Swapping side chains on a nanobody against a DUF7339 family protein

The target is a DUF7339 family protein from Lactococcus lactis: MTPTEFWMKLEIELANDNMTVAHFLRDIKSKGVTTNIWPYRASKDYPPVSLLKIVDKYFTEDEIYEICKLADRTDHENFALTLHPSKECIDRQRMRRRIKRNIN

The starting binder is a 121-residue nanobody: QVQLVESGGGSVQAGGSLRLSCAASGYTSSILAYAWFRQAPGKGDERVAVIYTLFGRTNYADSVKGRFTISQDNAKNTVYLQMNSLKPEDTALYYCASYVPIGPGIIKKNWGQGTQVTVSS

Predicted complex (target, then binder):
């Protein structure tokens, strides 16, 4: 899942819950989470870990792993494992790491 | 005028299959996603499948995962729901929805009128 795919899916899921992006941002700010980036359909910015904790219910384990992996950030990858520590998710992550090493 | 028109409903025996269609027309902006919802008598709505049109990703409700498949034909502006291994619990009014951008961070959900699916044991 790319950043653009993440933000577009999030907007759609918020709309399914009858929520605008503006309403959502106000709601999470009242809970102590601030993002400097509007989650627009065309955004290329990676979501912060604090946002991923709130919106993980809208995404599959694989999608969370993919967005963390594409960020190429160890903290996001470790975070995805703490949210969805299923054997299947862990096995997929290990396989992806092996493939990446073998291509290089 | 935005319209969504469902077809393909009907009666079928348990274990059978049906294929629903939803034709979209009158859209002036991109449709970002299609979904299939169902409403059984005396129950709330359930989103059983969604397809995110730009990248072709799909999600399913646990109750239908492995039995139902959502797909699209962009040339026809049509979304489909293939329903296999049907159970009496799948009996519901099935209707499609479209998710359309109408402003910055604002998506409108549009609804079809629905097609009845009845599964007998």
């Amino acid at each position: 899942m790319t950043p653009t795919e993440f933000w577009m899916k999030l907007e759609i899921e918020l709309a399914n819950d009858n929520m605008t992006v503006a309403h959502f941002l106000r709601d999470i700010k009242s809970k102590g989470v601030t993002t400097n980036i509007w989650p627009y359909r065309a955004s290329k910015d990676y979501p912060p870990v604090s946002l991923l904790k709130i919106v993980d219910k809208y995404f599959t384990e694989d999608e969370i792993y993919e967005i963390c992996k594409l960020a190429d950030r160890t903290d996001h990858e470790n975070f995805a494992l703490t949210l969805h520590p299923s054997k299947e998710c862990i096995d997929r992550q290990r396989m992806r790491r092996r493939i990446k090493r073998n291509i290089n | 005028q935005v319209q969504l028109v469902e077809s393909g409903g009907g009666s079928v025996q348990a274990g059978g299959s049906l294929r629903l269609s939803c034709a979209a027309s009158g859209y002036t902006s991109s449709i970002l996603a299609y979904a299939w919802f169902r409403q059984a008598p005396g129950k709330g709505d359930e989103r059983v499948a969604v397809i995110y049109t730009l990248f072709g990703r799909t999600n399913y409700a646990d109750s239908v995962k492995g039995r139902f498949t959502i797909s699209q034909d962009n040339a026809k502006n049509t979304v489909y729901l293939q329903m296999n291994s049907l159970k009496p619990e799948d009996t519901a009014l099935y209707y499609c929805a479209s998710y359309v951008p109408i402003g910055p961070g604002i998506i409108k959900k549009n609804w079809g009128q629905g097609t009845q699916v009845t599964v007998s044991s």

The site is mostly helical, centered on target residues T4 to N16, with V21, W38, R41, E63 and E66 among its neighbors. The nanobody meets it with all three CDR loops and framework residue R47. Numbering is sequential along each chain and follows no antibody scheme. Every structure here is a computer model, and every binding outcome is a prediction drawn from those models. Each trial is compared with the working design, the best so far.

The first trial is L54D/G105F, and predicted affinity falls. In CDR3, the phenylalanine trades glycine's backbone hydrogen bond with target V21 for broad packing that includes W7, L14, V21 and W38. In CDR2, aspartate takes leucine's place against target M8, putting a charge on a greasy neighbor. Binder I107 and K109 each lose a contact too. The aspartate is a plausible culprit, but this trial cannot separate the swaps.

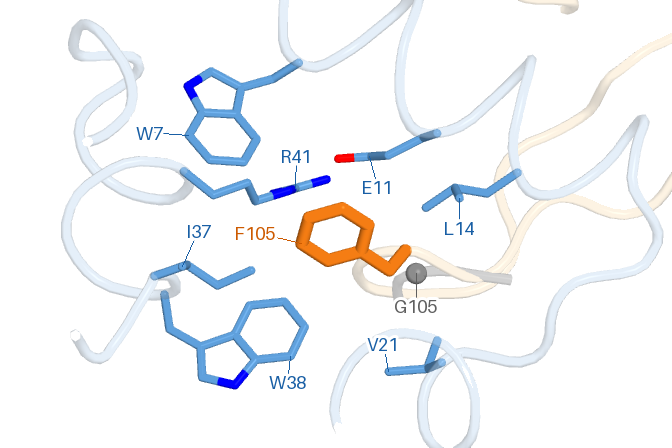
G105F with target W7, E11, L14, V21, I37, W38 and R41, showing the old side chain in gray, the new in orange and the target's residues in blue. Here and below, any dashes link polar atoms that lie close in one sampled model; some don't hold up in repeat predictions, and the text doesn't count them.

Y99I, in CDR3, is predicted to be severely damaging. The tyrosine packs against target I12 and N16 and hydrogen bonds to N16. Isoleucine is shorter and has no polar group, which may explain why the variant finds no reliable placement on the target.

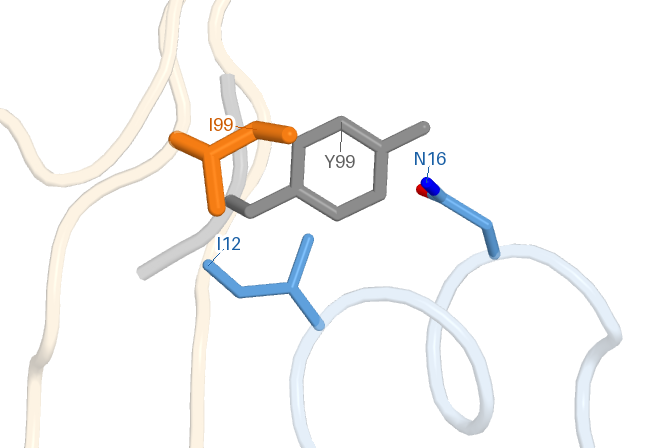
Y99I with target I12 and N16.

With K109S, predicted affinity also drops steeply. This CDR3 lysine hydrogen bonds to both the backbone and the side chain of target N16. The serine variant has no dependable model to inspect, but such a short side chain probably cannot span the gap.

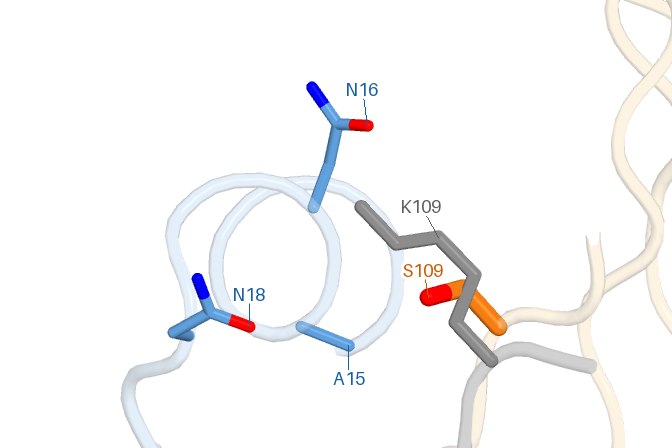
K109S with target A15, N16 and N18.

G105Y/I106S leaves predicted affinity about where it was. The tyrosine lies against target W38 and R41, and the backbone bond to V21 goes. Neighboring I106 only grazed the target, and serine makes no lasting contact. Gains and losses may cancel, and neither swap is kept.

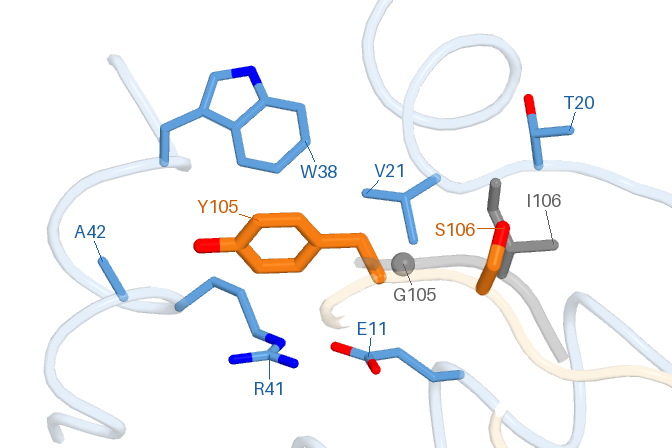
G105Y/I106S with target E11, T20, V21, W38, R41 and A42.

L32Y, in CDR1, is predicted to be tolerated, without benefit. Leucine rests on target I12 and R41, tyrosine on M8 and I12. Meanwhile binder I107 loses target I12, and binder K109 loses a hydrogen bond to N16. The ring seems to fit without adding much, so leucine stays.

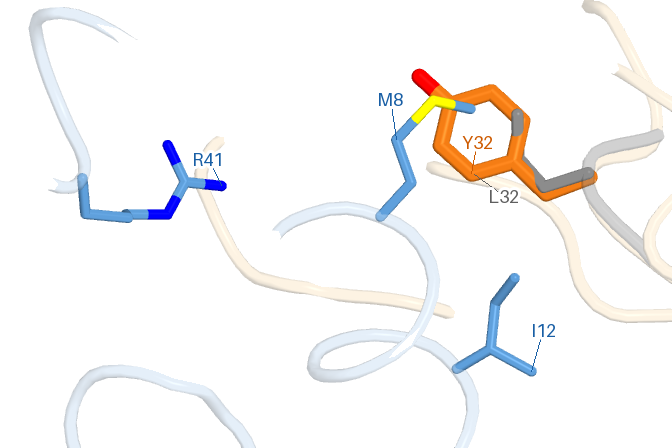
L32Y with target M8, I12 and R41.

Predicted affinity rises with N59G, in CDR2. The asparagine's hydrogen bond to target K9 disappears, and glycine holds no steady contact. Farther off, binder K109 exchanges a hydrogen bond to target N16 for one to N18, while packing on N16. The local contacts do not explain the gain, though glycine may let the binder settle differently. N59G enters the working design.

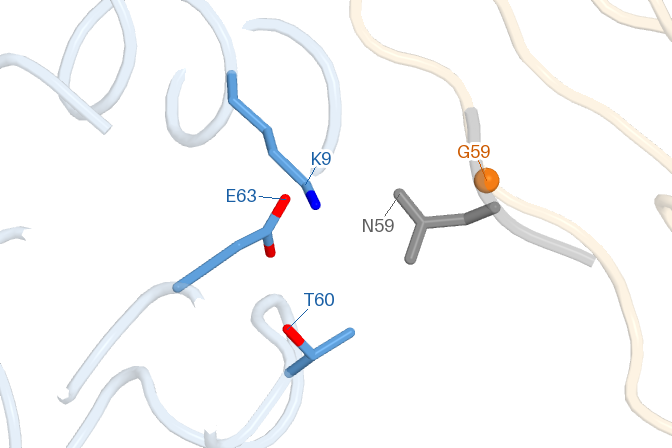
N59G with target K9, T60 and E63.

Y52Q, also in CDR2, lowers predicted affinity. The tyrosine packs on target K9 and I12 and hydrogen bonds to E13, whereas glutamine keeps only I12. Small gains elsewhere come with the loss of binder R57's salt bridge to target E66. Being polar is apparently not enough here.

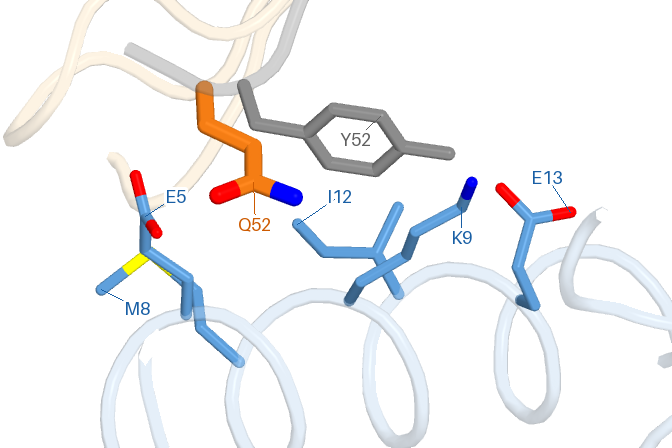
Y52Q with target E5, M8, K9, I12 and E13.

For I107H, in CDR3, the predicted loss is large. Isoleucine nestles against target E11, I12 and A15, while histidine merely brushes A15. Binder G105 also loses its bond to V21, and K109 its contacts with N16 and N18. A flat, polar ring seems a poor match for this patch of helix, unsettling the surrounding loop.

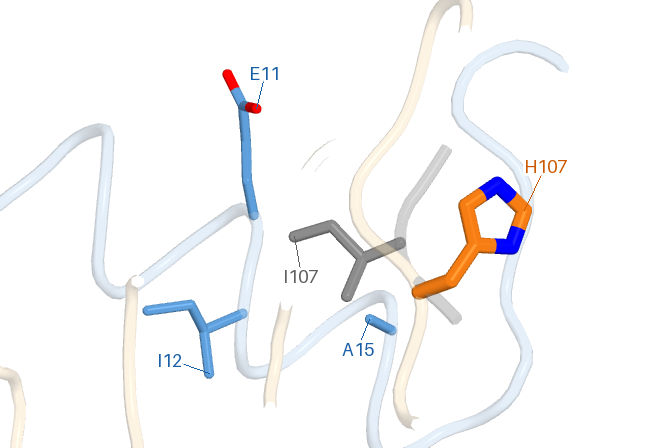
I107H with target E11, I12 and A15.

L32A/F55N is predicted to be advantageous. In CDR1, alanine keeps the contacts with target M8 and I12 that leucine has at this stage. In CDR2, asparagine stays on target E5 but gives up phenylalanine's contact with M8. Binder L54 now reaches T4 and E5, R57 moves a salt bridge from E5 to E63, and I107 loses I12. Smaller side chains may let CDR2 reseat, though neither swap can be credited alone. Both are carried forward.

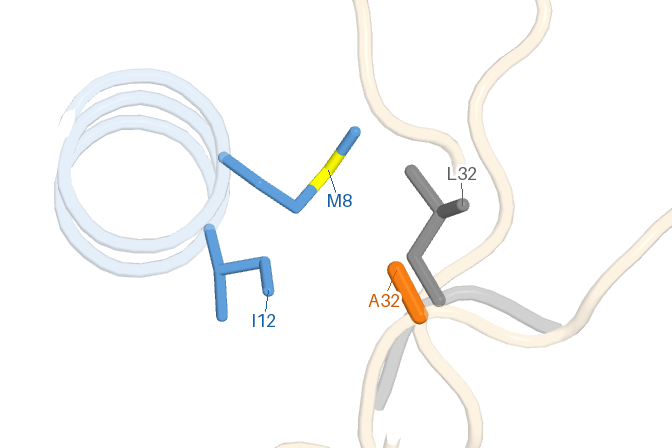
L32A with target M8 and I12.

With Y52I, predicted affinity falls. Isoleucine preserves the packing on target K9 and I12 but cannot hydrogen bond to E13, and binder A32 and L54 each lose a contact. Alongside Y52Q, this suggests that tyrosine's value lies in combining a packing surface with a well-placed hydroxyl.

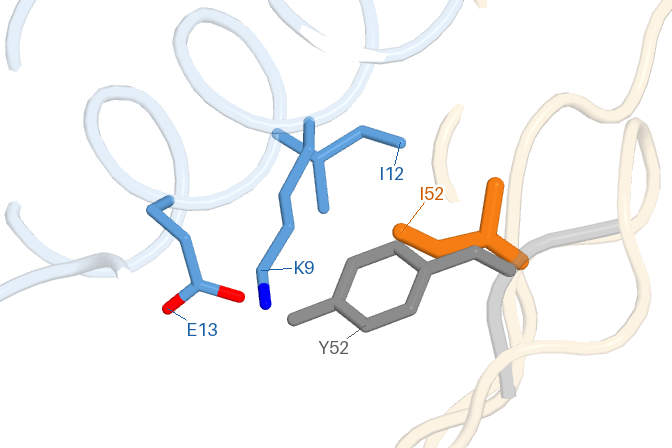
Y52I with target K9, I12 and E13.

P104M makes no real difference to predicted affinity. This CDR3 proline skims target W38 and R41, and methionine skims only W38. With so little contact either way, its identity probably matters little, and proline remains.

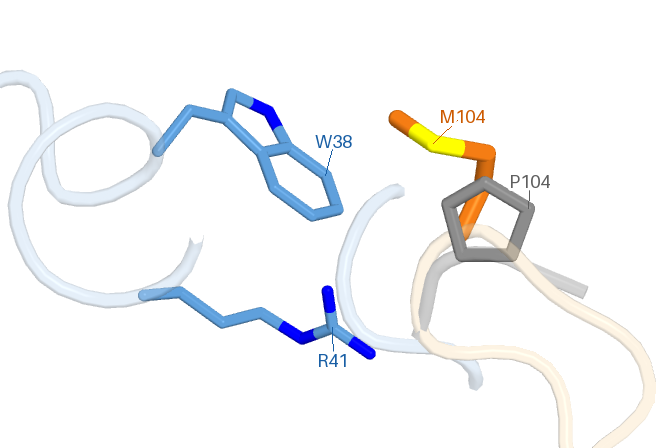
P104M with target W38 and R41.

K109R is predicted to be neutral. The lysine by now packs on target A15 and N16 and hydrogen bonds to N18 and the A15 backbone. Arginine does all this and adds a bond to N16, while binder Y99 loses its packing there and N55 gains a bond to target E5. Unlike serine, both are long, positively charged donors, which may be what counts. Lysine is retained.

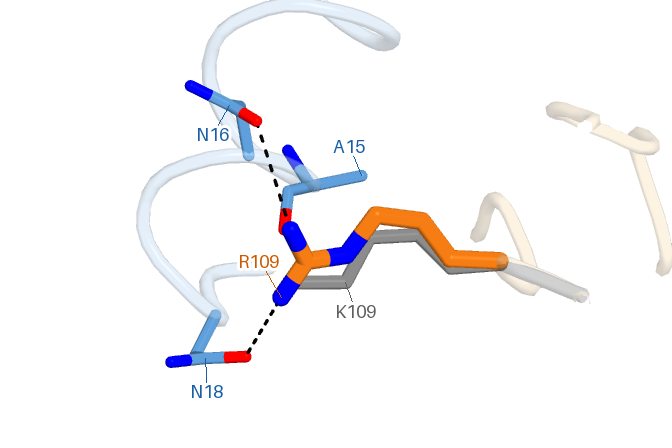
K109R with target A15, N16 and N18.

Y99W sends predicted affinity sharply down. Tryptophan still packs on target I12 and N16 but lacks tyrosine's hydrogen bond to N16. Binder R47 loses its contact with N16, and G105 its bond to V21. With isoleucine also faring badly, the position appears to need tyrosine's particular size and hydroxyl.

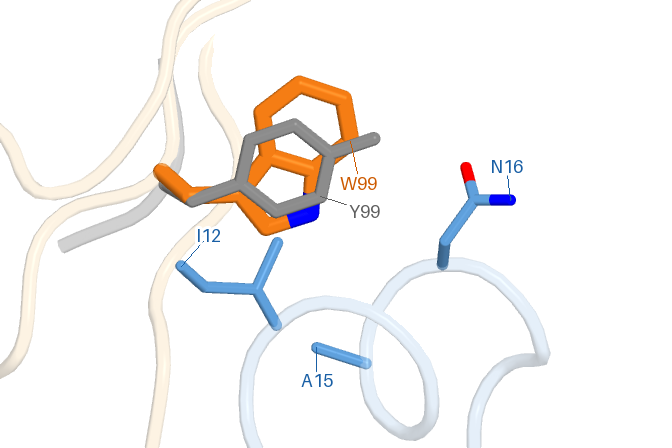
Y99W with target I12, A15 and N16.

G105F, this time alone, raises predicted affinity and joins the working design. Glycine's backbone bond to target V21 gives way to packing on W7, E11, L14, V21, W38 and R41, plus a backbone hydrogen bond to E11. Binder I107 regains target I12 as A32 lets go of it. The ring likely fills a largely hydrophobic pocket that glycine left empty and that the earlier tyrosine only bordered. This casts suspicion on L54D in the first trial, although the rest of the binder has changed since.

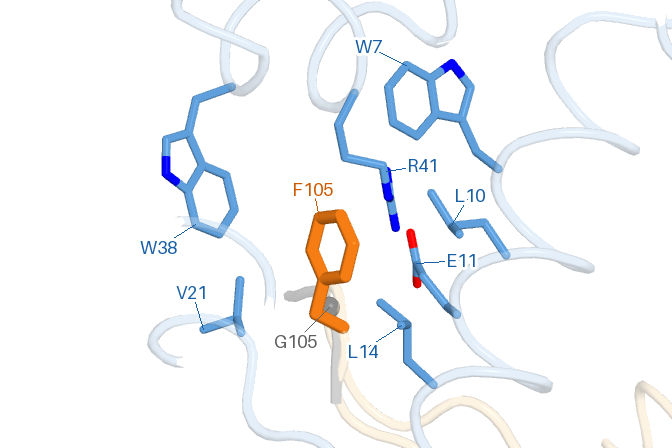
G105F with target W7, L10, E11, L14, V21, W38 and R41.

Y52D is predicted to be highly damaging. No trustworthy complex emerges, so the reason is an inference: aspartate removes the ring that lay on target K9 and I12 and would bring a negative charge near E13.

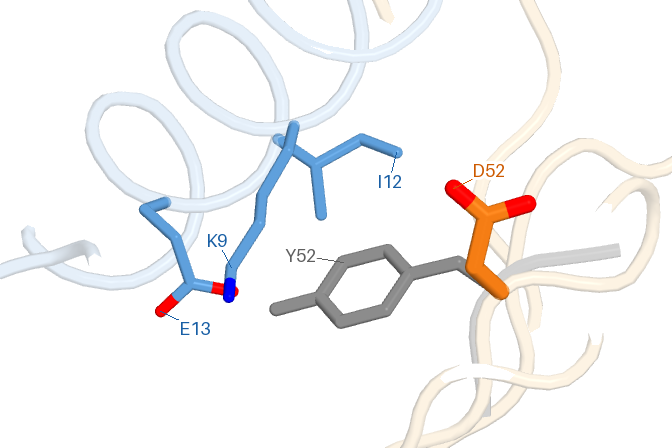
Y52D, laid onto the earlier design's pose, with target K9, I12 and E13.

Predicted affinity holds steady with P104T. Threonine packs on target W38 and R41, which proline touches only lightly. The closer contact brings no evident benefit, again suggesting a permissive position, and the swap is dropped.

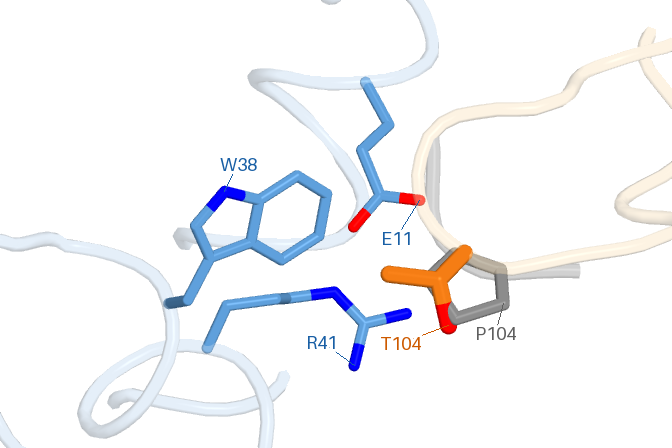
P104T with target E11, W38 and R41.

A32T/Y52L brings a steep fall in predicted affinity. Threonine touches target M8 just as alanine does, but leucine keeps only K9, losing I12 and the bond to E13. Binder L54 comes off T4 and E5, and Y99 stops packing on N16. The other results at position 52 point to the leucine, though threonine may contribute.

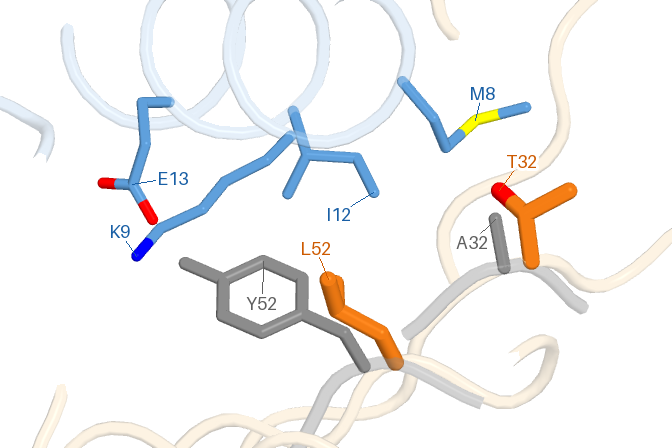
A32T/Y52L with target M8, K9, I12 and E13.

The best design overall carries L32A/F55N/N59G/G105F, with a confidently modeled interface and predicted affinity far above the start: QVQLVESGGGSVQAGGSLRLSCAASGYTSSIAAYAWFRQAPGKGDERVAVIYTLNGRTGYADSVKGRFTISQDNAKNTVYLQMNSLKPEDTALYYCASYVPIGPFIIKKNWGQGTQVTVSS

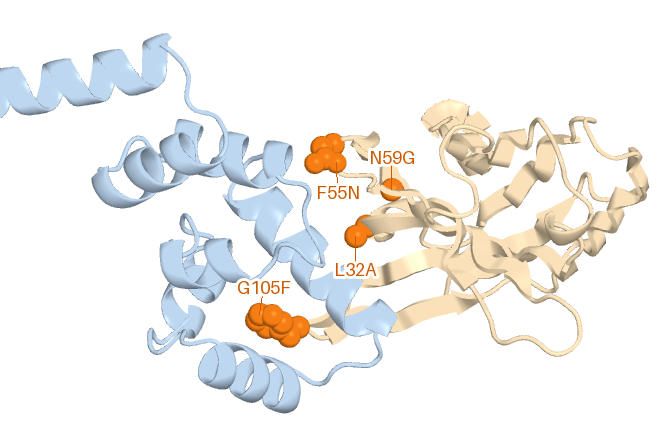
The whole final complex, with the target in pale blue, the binder in pale orange and the side chains that differ from the start as orange spheres.

The predictions favor a binder that covers the helix around target I12 and hydrogen bonds beside that packing. That means tyrosine at binder positions 52 and 99, reaching target E13 and N16, and isoleucine at 107 against E11, I12 and A15. They favor phenylalanine at 105, among target W7, L14, V21 and W38, and lysine or arginine at 109 near A15 and N18. Binder R47 and R57 supply salt bridges to the target's glutamates, though neither is varied here.

Around this core, the models prefer glycine at 59 and the pairing of alanine at 32 with asparagine at 55, while 104 accepts each residue tried. They argue against replacing either tyrosine, putting histidine at 107 or shortening 109 to serine, and, less certainly, against aspartate at 54.